User: What surface does this 85-residue minibinder cover on its target, an RNA-binding S4 domain-containing protein from Bursaphelenchus?

Target: MSRSFLSNLFLPQTSKFRYYAKEVEFSVPKEITIKVPSRRLDTVLKRTSNIGTTALEKSLSRGLIRVNYEVFNKKSYNVEPGDIIELWLAPLQDNVDLAKVHNVEVVDYEIKPDNYHILVQVDKELVVQNWRREEV

Starting binder: MKKSKEEILEAGRRVVELLEEAIASGVEEYEEPRAELKKAVEAGDIEKAKEAVKEVLNVYLAASKPNQKIEMAAIKFGQYVKANQ

Predicted starting complex, target first:
């Protein structure tokens, strides 16, 4: 009897579907080639965002940077094709279960005589599940 | 960069694969959106696939065992659809 009454099941499903669907508008990442002296994580993050060295070091120490979905603190890590790099920015104002991240996907790179040409896809404010929120 | 219909459908198939793995591990809540997504992708129906992926994201947010690969695959599908517009 109660399992066949759809109002309770419909209400929770409708609320969750409407909320996430309204909050997540898919952005188109920008595909760019950066020309950099190294493939280091810190170099890539500084070139793809406006973060300075001090703010980057703080973000690393606070666990705000993930590589391939794991918190990562080695700024000298050389990125590889397929790597997903996230810099956590802020929770969404109206839903702390979601957050904005600066997202960089490493597509490929070429070694040049004096530098690297790294092809990346950048989304400066991608909305994802708030992975810092899970610690609460 | 604009994405072709085939690239969009391939991204949708990747989401289906990850959902099938999650269902096999016990996350039954994905079964309905997985079935809808698979049907839409096989039919080449991008609009129905888009609706199914939004439901995937809603189930993901409520899941007891979140799998960030599913979230990112679903987001990538949505970005490919947007880029085709």
């Amino acid at each position: 009897m109660s399992r066949s009454f759809l109002s309770n099941l419909f209400l929770p499903q409708t609320s969750k579907f409407r909320y996430y669907a309204k909050e997540v508008e898919f952005s188109v990442p920008k595909e760019i080639t950066i020309k950099v002296p190294s493939r280091r994580l810190d170099t890539v993050l500084k070139r793809t965002s406006n973060i300075g060295t001090t703010a980057l070091e703080k973000s690393l120490s606070r666990g705000l940077i993930r590589v391939n979905y794991e918190v990562f603190n080695k700024k000298s890590y050389n990125v590889e094709p397929g790597d997903i790099i996230e810099l956590w920015l802020a929770p969404l104002q109206d839903n702390v279960d979601l957050a904005k991240v600066h997202n960089v996907e490493v597509v490929d790179y070429e070694i040049k005589p004096d530098n690297y040409h790294i092809l990346v896809q950048v989304d400066k404010e991608l909305v994802v599940q708030n992975w810092r929120r899970e610690e609460v | 960069m604009k994405k072709s219909k085939e690239e969009i459908l391939e991204a949708g198939r990747r989401v289906v694969e990850l959902l099938e793995e999650a269902i096999a591990s016990g996350v039954e809540e994905y079964e309905e959106p997985r079935a809808e997504l698979k049907k839409a992708v096989e039919a080449g129906d991008i609009e129905k696939a888009k609706e199914a992926v939004k439901e995937v994201l809603n189930v993901y947010l409520a899941a007891s065992k979140p799998n960030q690969k599913i979230e990112m695959a679903a987001i990538k599908f949505g970005q490919y659809v947007k880029a085709n517009q």

Model: It covers an aromatic-rich loop, including target Tyr20 and Phe26, and neighbouring strands, mainly using its third and fourth helices. All structures and outcomes here come from computation, not measurement.

User: Each design builds on the current lead, initially the starting binder. What's the verdict on Lys3Phe/Lys76Leu/Gly78Lys?

Model: Unfavourable, with much weaker predicted binding and no reliable pose. Leucine cannot keep Lys76's salt bridge to target Glu105, and Lys78 may crowd target Phe26, but neither effect is isolated.

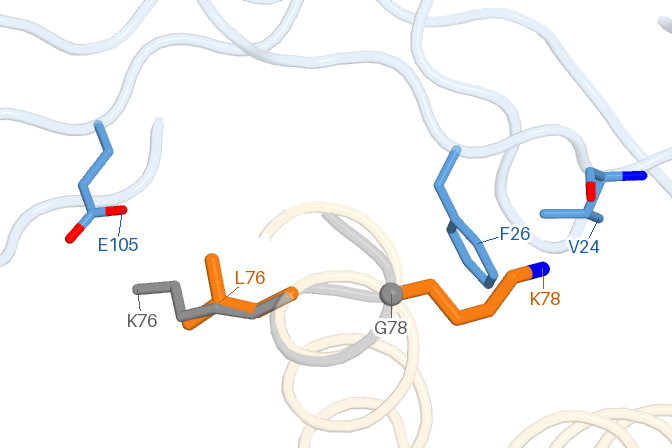
Lys76Leu/Gly78Lys on the lead's pose near target Phe26 and Glu105, with old side chains gray, new ones orange and target residues blue. Only one of the repeated predictions is pictured each time, with dashes for its possible hydrogen bonds; some don't hold up in repeat predictions, and the text doesn't count them.

User: Could you tell me whether Ser64Pro weakens the binder?

Model: Not weaker, just about equivalent in the prediction. Neither loop residue holds a target contact, and binder Met1 leaves target Glu31 without evident cost. The lead stays.

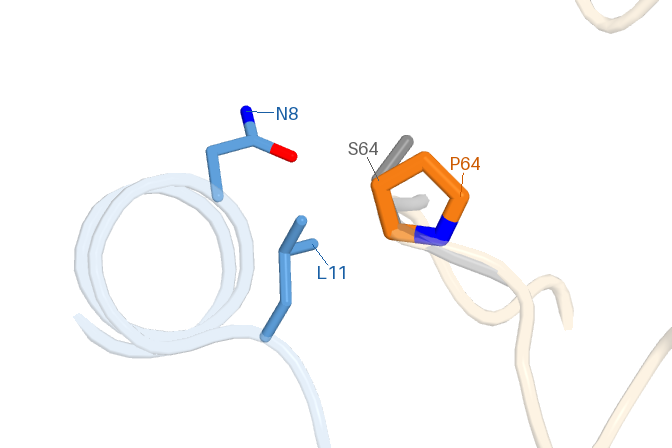
Ser64Pro near target Asn8 and Leu11, with the old binder laid onto the new pose.

User: True or false: Leu61Val/Lys69Arg/Glu71Leu would cost some binding.

Model: True; much of the predicted binding is lost, and placement becomes uncertain. Binder Leu61 rests against target Tyr20 and Gln129, while Glu71 hydrogen-bonds to the latter's backbone. Shortening one and making the other nonpolar may undo this patch.

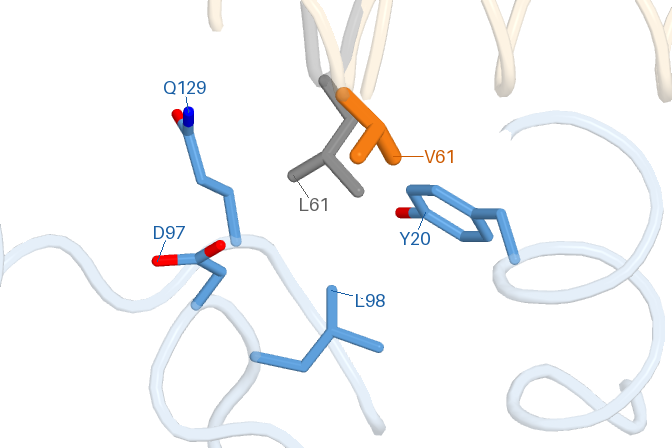
Leu61Val on the lead's pose, near target Tyr20 and Gln129.

User: If Leu57Phe were made, would binding suffer?

Model: Yes, predicted binding suffers. Phenylalanine keeps leucine's contacts with target Tyr20 and Phe26, but binder Leu61 loses Tyr20. The rigid ring may fit this aromatic patch less comfortably.

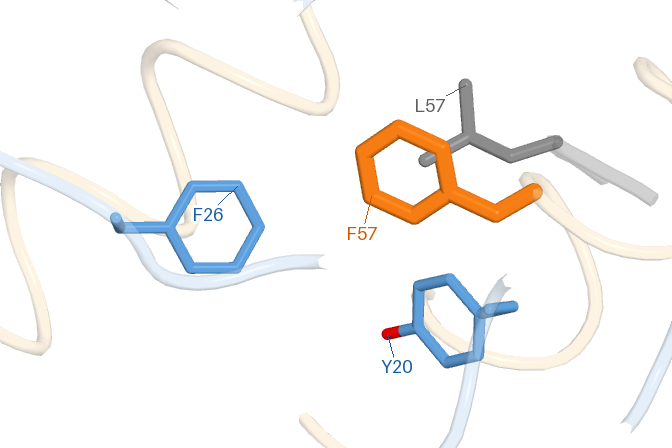
Leu57Phe beside target Tyr20 and Phe26.

User: What's the verdict on Leu57Ala?

Model: Unfavourable, with weaker modelled binding and no dependable pose. Alanine is probably too short to bridge target Tyr20 and Phe26 as leucine does.

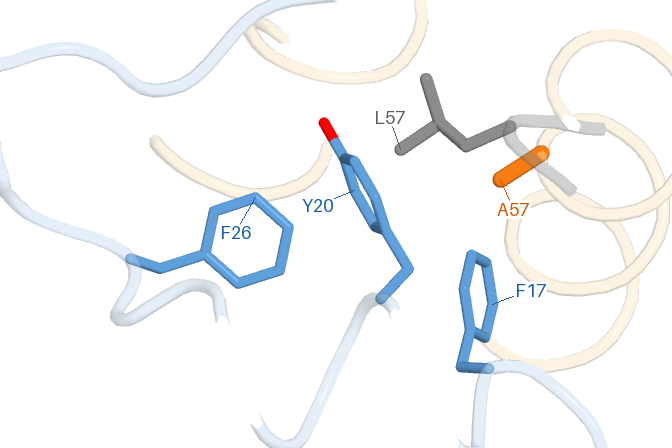
Leu57Ala with target Phe17, Tyr20 and Phe26.

User: I wonder whether Lys54Pro/Asn58Ile/Lys82Asp makes a weaker binder.

Model: Yes, a far weaker one is predicted, with its position unresolved. Isoleucine cannot reproduce Asn58's hydrogen bond to the backbone of target Phe17, proline may distort helix 3, and aspartate may lose Lys82's packing against target Val28.

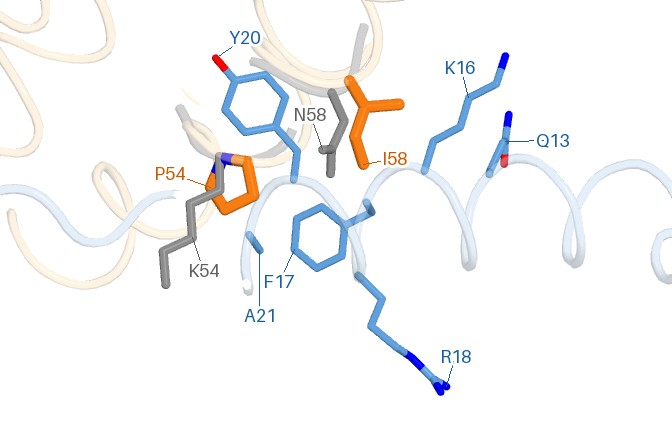
Lys54Pro/Asn58Ile on the lead's pose, near target Phe17 and Ala21.

User: True or false: Lys54Arg/Asn58Ser/Gln79Arg would cost binding.

Model: True; computed binding falls sharply, leaving no trustworthy pose. Binder Gln79 hydrogen-bonds to target Asp123 and the Ser27 backbone, an arrangement arginine may be too long for. The other mutations could also contribute.

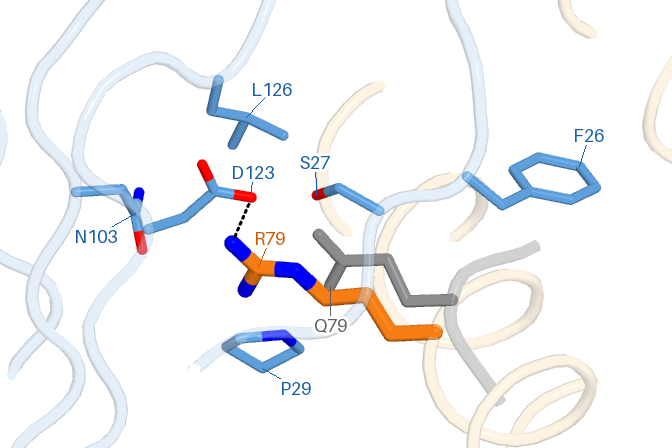
Gln79Arg near target Ser27, Pro29 and Asp123.

User: With Met1Phe/Glu51Lys/Ile75Val, would binding suffer?

Model: Yes, severely in the prediction, and no clear pose emerges. Binder Ile75 lies against target Phe26 and Leu126, so valine may leave a gap, though replacing Met1 beside target Glu31 and reversing Glu51's charge confound that reading.

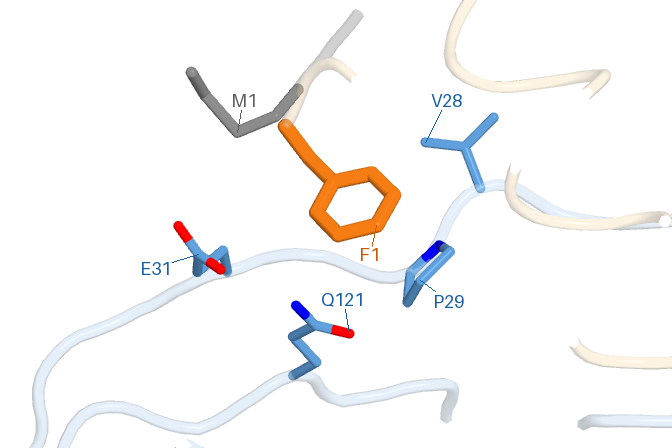
Met1Phe near target Pro29 and Glu31.

User: What's the verdict on Glu71Gln?

Model: Unfavourable, with weaker expected binding. The hydrogen bond moves from the backbone of target Gln129 to that of Val127, the pose shifts, and binder Tyr60 loses its bond to Gln129. Glutamine's amide can donate hydrogen bonds, which may encourage the switch.

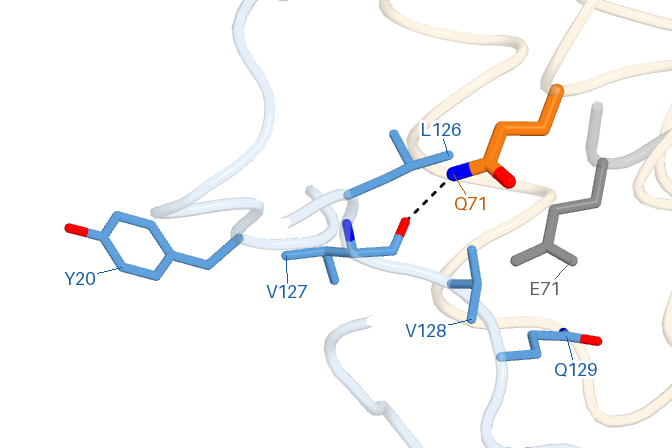
Glu71Gln beside target Val127, Val128 and Gln129.

User: Could you tell me whether Glu55Ser/Pro66Arg/Gln79Leu weakens the binder?

Model: Yes, it is predicted to be much weaker and cannot be placed reliably. Of the replaced residues, only Gln79 has firm contacts. Losing its hydrogen bonds to target Ser27 and Asp123 is a plausible, unproven cause.

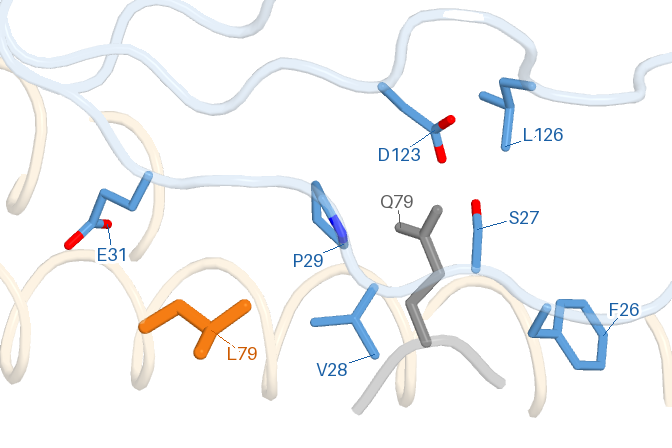
Gln79Leu on the lead's pose, near target Ser27 and Asp123.

User: True or false: Met1Pro/Tyr60Phe/Leu61Asp would cost binding.

Model: True, the predicted loss is large and the pose doubtful. Phenylalanine lacks Tyr60's hydroxyl for bonding to target Gln129, while aspartate puts charge where Leu61 meets target Tyr20. Either could hurt.

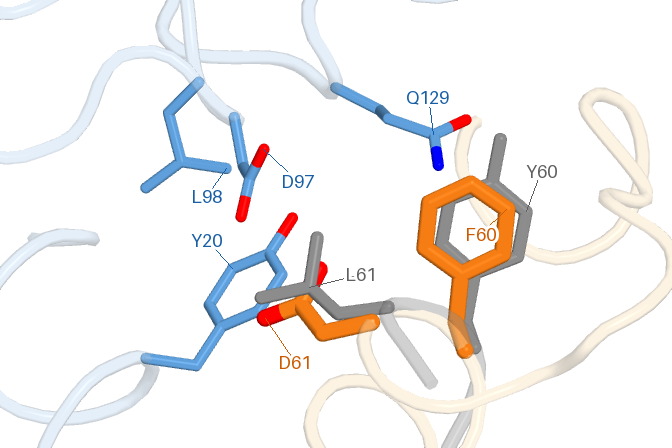
Tyr60Phe/Leu61Asp on the lead's pose, near target Tyr20 and Gln129.

User: If Arg34Tyr were made, would binding suffer?

Model: No, predicted binding actually improves, making this the current lead. Neither residue at this helix 2 position steadily touches the target, so the effect seems indirect. Binder Lys54 gains packing against target Tyr20, and binder Leu57 and Asn58 engage target Tyr19, although binder Leu61 loses Tyr20. The contacts don't reveal why.

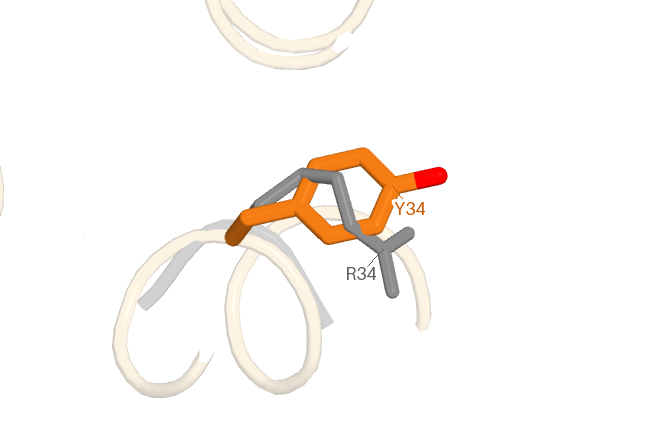
Arg34Tyr, with no target residue close enough to draw.

User: What's the verdict on Gln68Tyr?

Model: Unfavourable: modelled binding weakens. Tyrosine keeps the contact with target Tyr69 and adds packing and a hydrogen bond to target Arg66, but helix 3 loses its newly gained contacts. That loss may outweigh the local gain.

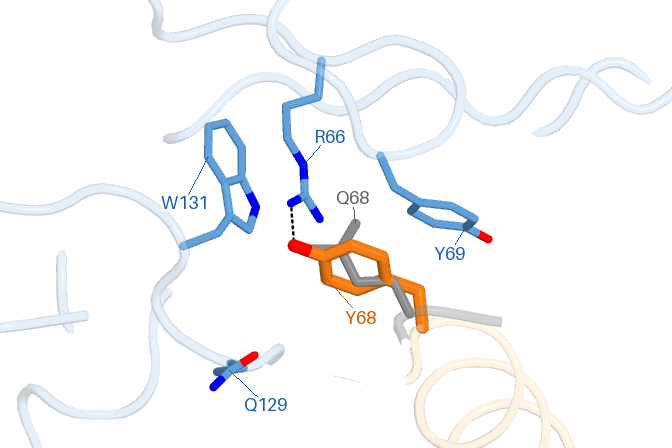
Gln68Tyr beside target Arg66 and Tyr69.

User: I wonder whether Lys54Asn/Ser64Pro/Met72Tyr makes a weaker binder.

Model: Not weaker; predicted to be stronger, in fact, and all three mutations join the current lead. In a shifted pose, binder Asn54 trades lysine's contact with target Tyr20 for backbone hydrogen bonds to target Lys22 and Val24. Where binder Met72 meets only target Tyr69, Tyr72 also reaches target Ile84, Leu126 and Val128 and hydrogen-bonds to Glu86 and Asn103. A ring with a polar tip seems suited to this mixed surface. Binder Pro64 makes no steady contact, and no single mutation can take the credit.

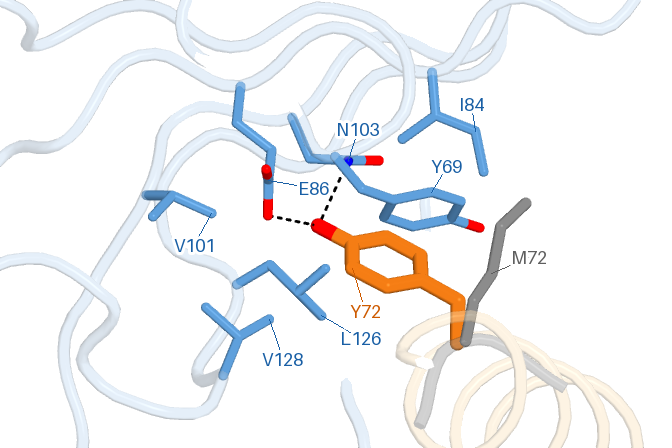
Met72Tyr among target Tyr69, Ile84, Glu86, Asn103 and Val128.

User: True or false: Lys82Tyr would cost binding.

Model: True, predicted binding drops steeply. Lysine lies along target Phe26 and Val28, whereas tyrosine meets Phe17 and Phe26. The binder shifts and helix 3 loses contacts with target Val24, suggesting that the ring favours a poorer overall arrangement.

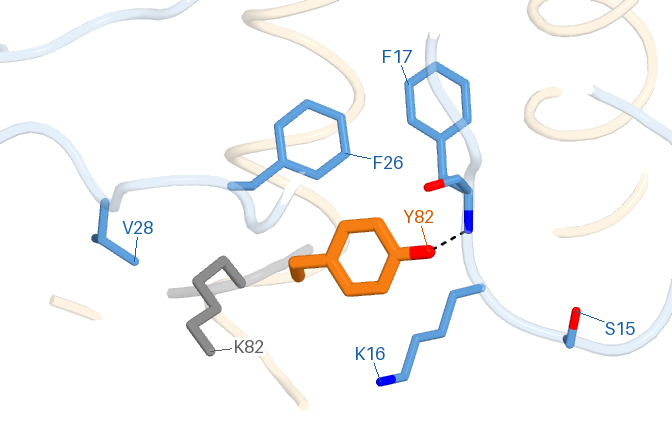
Lys82Tyr with target Phe17, Phe26 and Val28.

User: With Glu55Tyr/Leu57Gln/Asn58Lys, would binding suffer?

Model: Yes, computed binding suffers greatly, and the pose moves. Binder Gln57 only grazes target Val24 and Phe26, where leucine packs, and Lys58 loses asparagine's backbone bonds to target Tyr20 and Ala21. Both plausibly matter, while binder position 55 still lacks steady contacts.

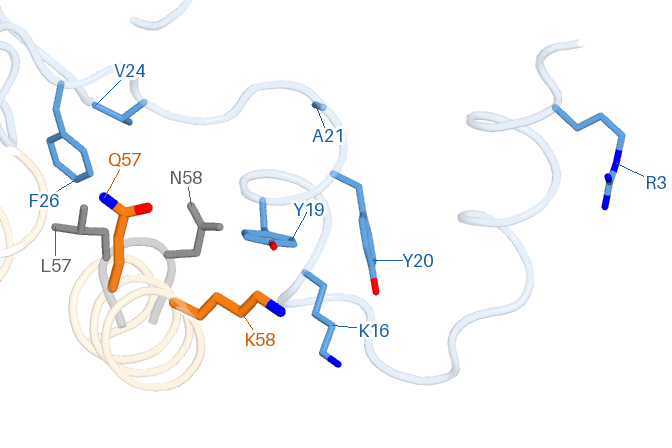
Leu57Gln/Asn58Lys near target Tyr19, Tyr20, Val24 and Phe26.

User: What's the verdict on Asn58Asp?

Model: Neutral. Predicted binding is about unchanged, so the lead keeps asparagine. Aspartate bonds to the backbone of target Tyr19 and Tyr20 instead of Tyr20 and Ala21, suggesting that either short polar residue serves. Helix 3 also loses contacts with target Val24, so those seem dispensable.

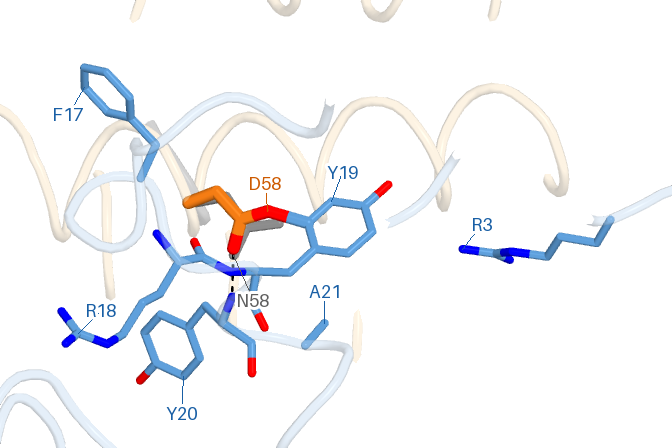
Asn58Asp beside target Arg18, Tyr19, Tyr20 and Ala21.

User: Could you tell me whether Glu32Met/Ala74Ser/Gln79Met weakens the binder?

Model: Yes, a weaker binder is predicted. Met79 still touches target Pro29 but loses glutamine's hydrogen bonds to target Ser27 and Asp123, and binder Tyr72 changes partners. The other mutated positions hardly meet the target, making Gln79Met the likeliest cause, though it isn't isolated.

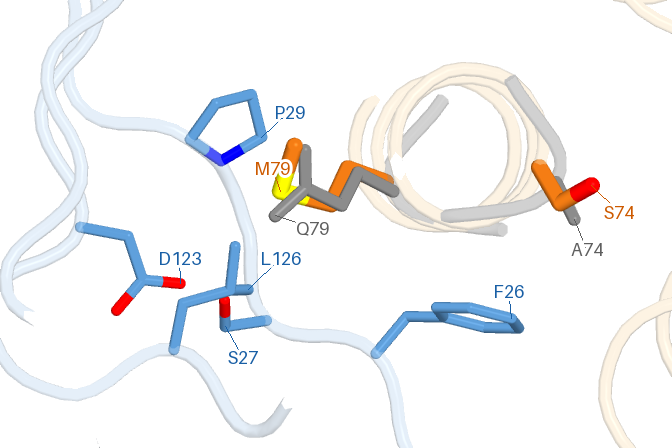
Ala74Ser/Gln79Met near target Phe26, Ser27, Pro29 and Asp123.

User: True or false: Ala63Ser would cost binding.

Model: False; predicted binding is roughly retained, and the lead stays. Neither loop residue steadily contacts the target. Binder Tyr72 loses target Glu86 and Leu126, so those contacts may not be essential.

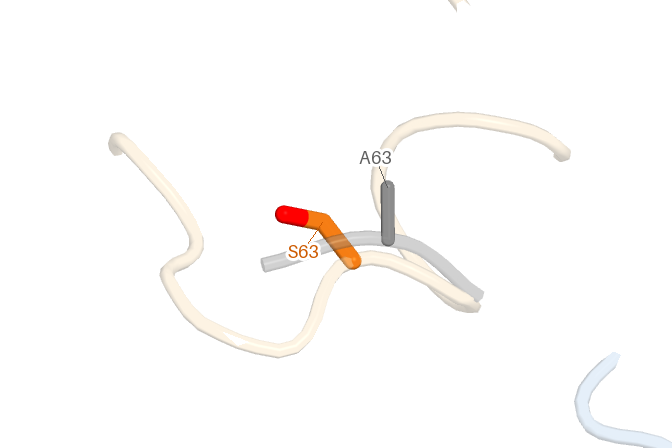
Ala63Ser, with no target residue near enough to show.

User: Which design is best overall?

Model: The one carrying Arg34Tyr/Lys54Asn/Ser64Pro/Met72Tyr. It is predicted to bind far better than the start, with a confidently modelled interface.

Final binder: MKKSKEEILEAGRRVVELLEEAIASGVEEYEEPYAELKKAVEAGDIEKAKEAVNEVLNVYLAAPKPNQKIEYAAIKFGQYVKANQ

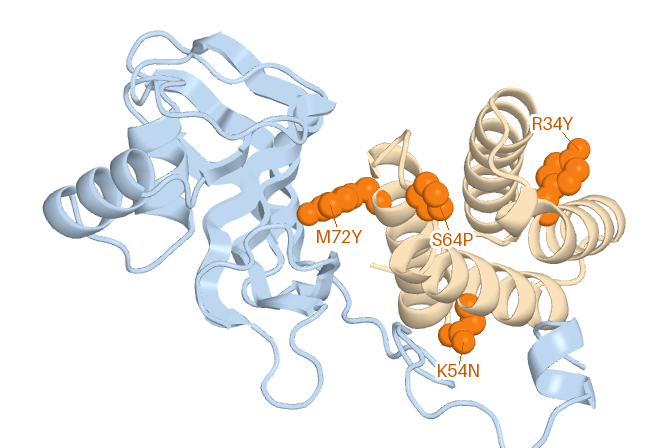
The final complex, with the target pale blue, the binder pale orange and the mutated side chains as orange spheres.

User: What does this target want from a binder?

Model: On helix 3, the predictions favour leucines at 57 and 61 against the target's aromatic loop, short polar residues at 54 and 58 to bond with its backbone, and Tyr60 to reach target Gln129. Away from the interface, they favour binder Tyr34.

On helix 4, they favour Glu71 at target Gln129, Tyr72 across the partly polar strands, Ile75 against target Phe26, Lys76 paired with target Glu105, Gln79 bridging target Ser27 and Asp123, and Lys82 along target Val28. Several of these preferences rest only on combined mutations.

In the binder, the predictions argue against a ring or a tiny side chain at 57, an amide at 71, tyrosine at 68 or 82, and probably any loss of Gln79's hydrogen bonds. Extra local contacts appear worthwhile only when the whole interface accommodates them.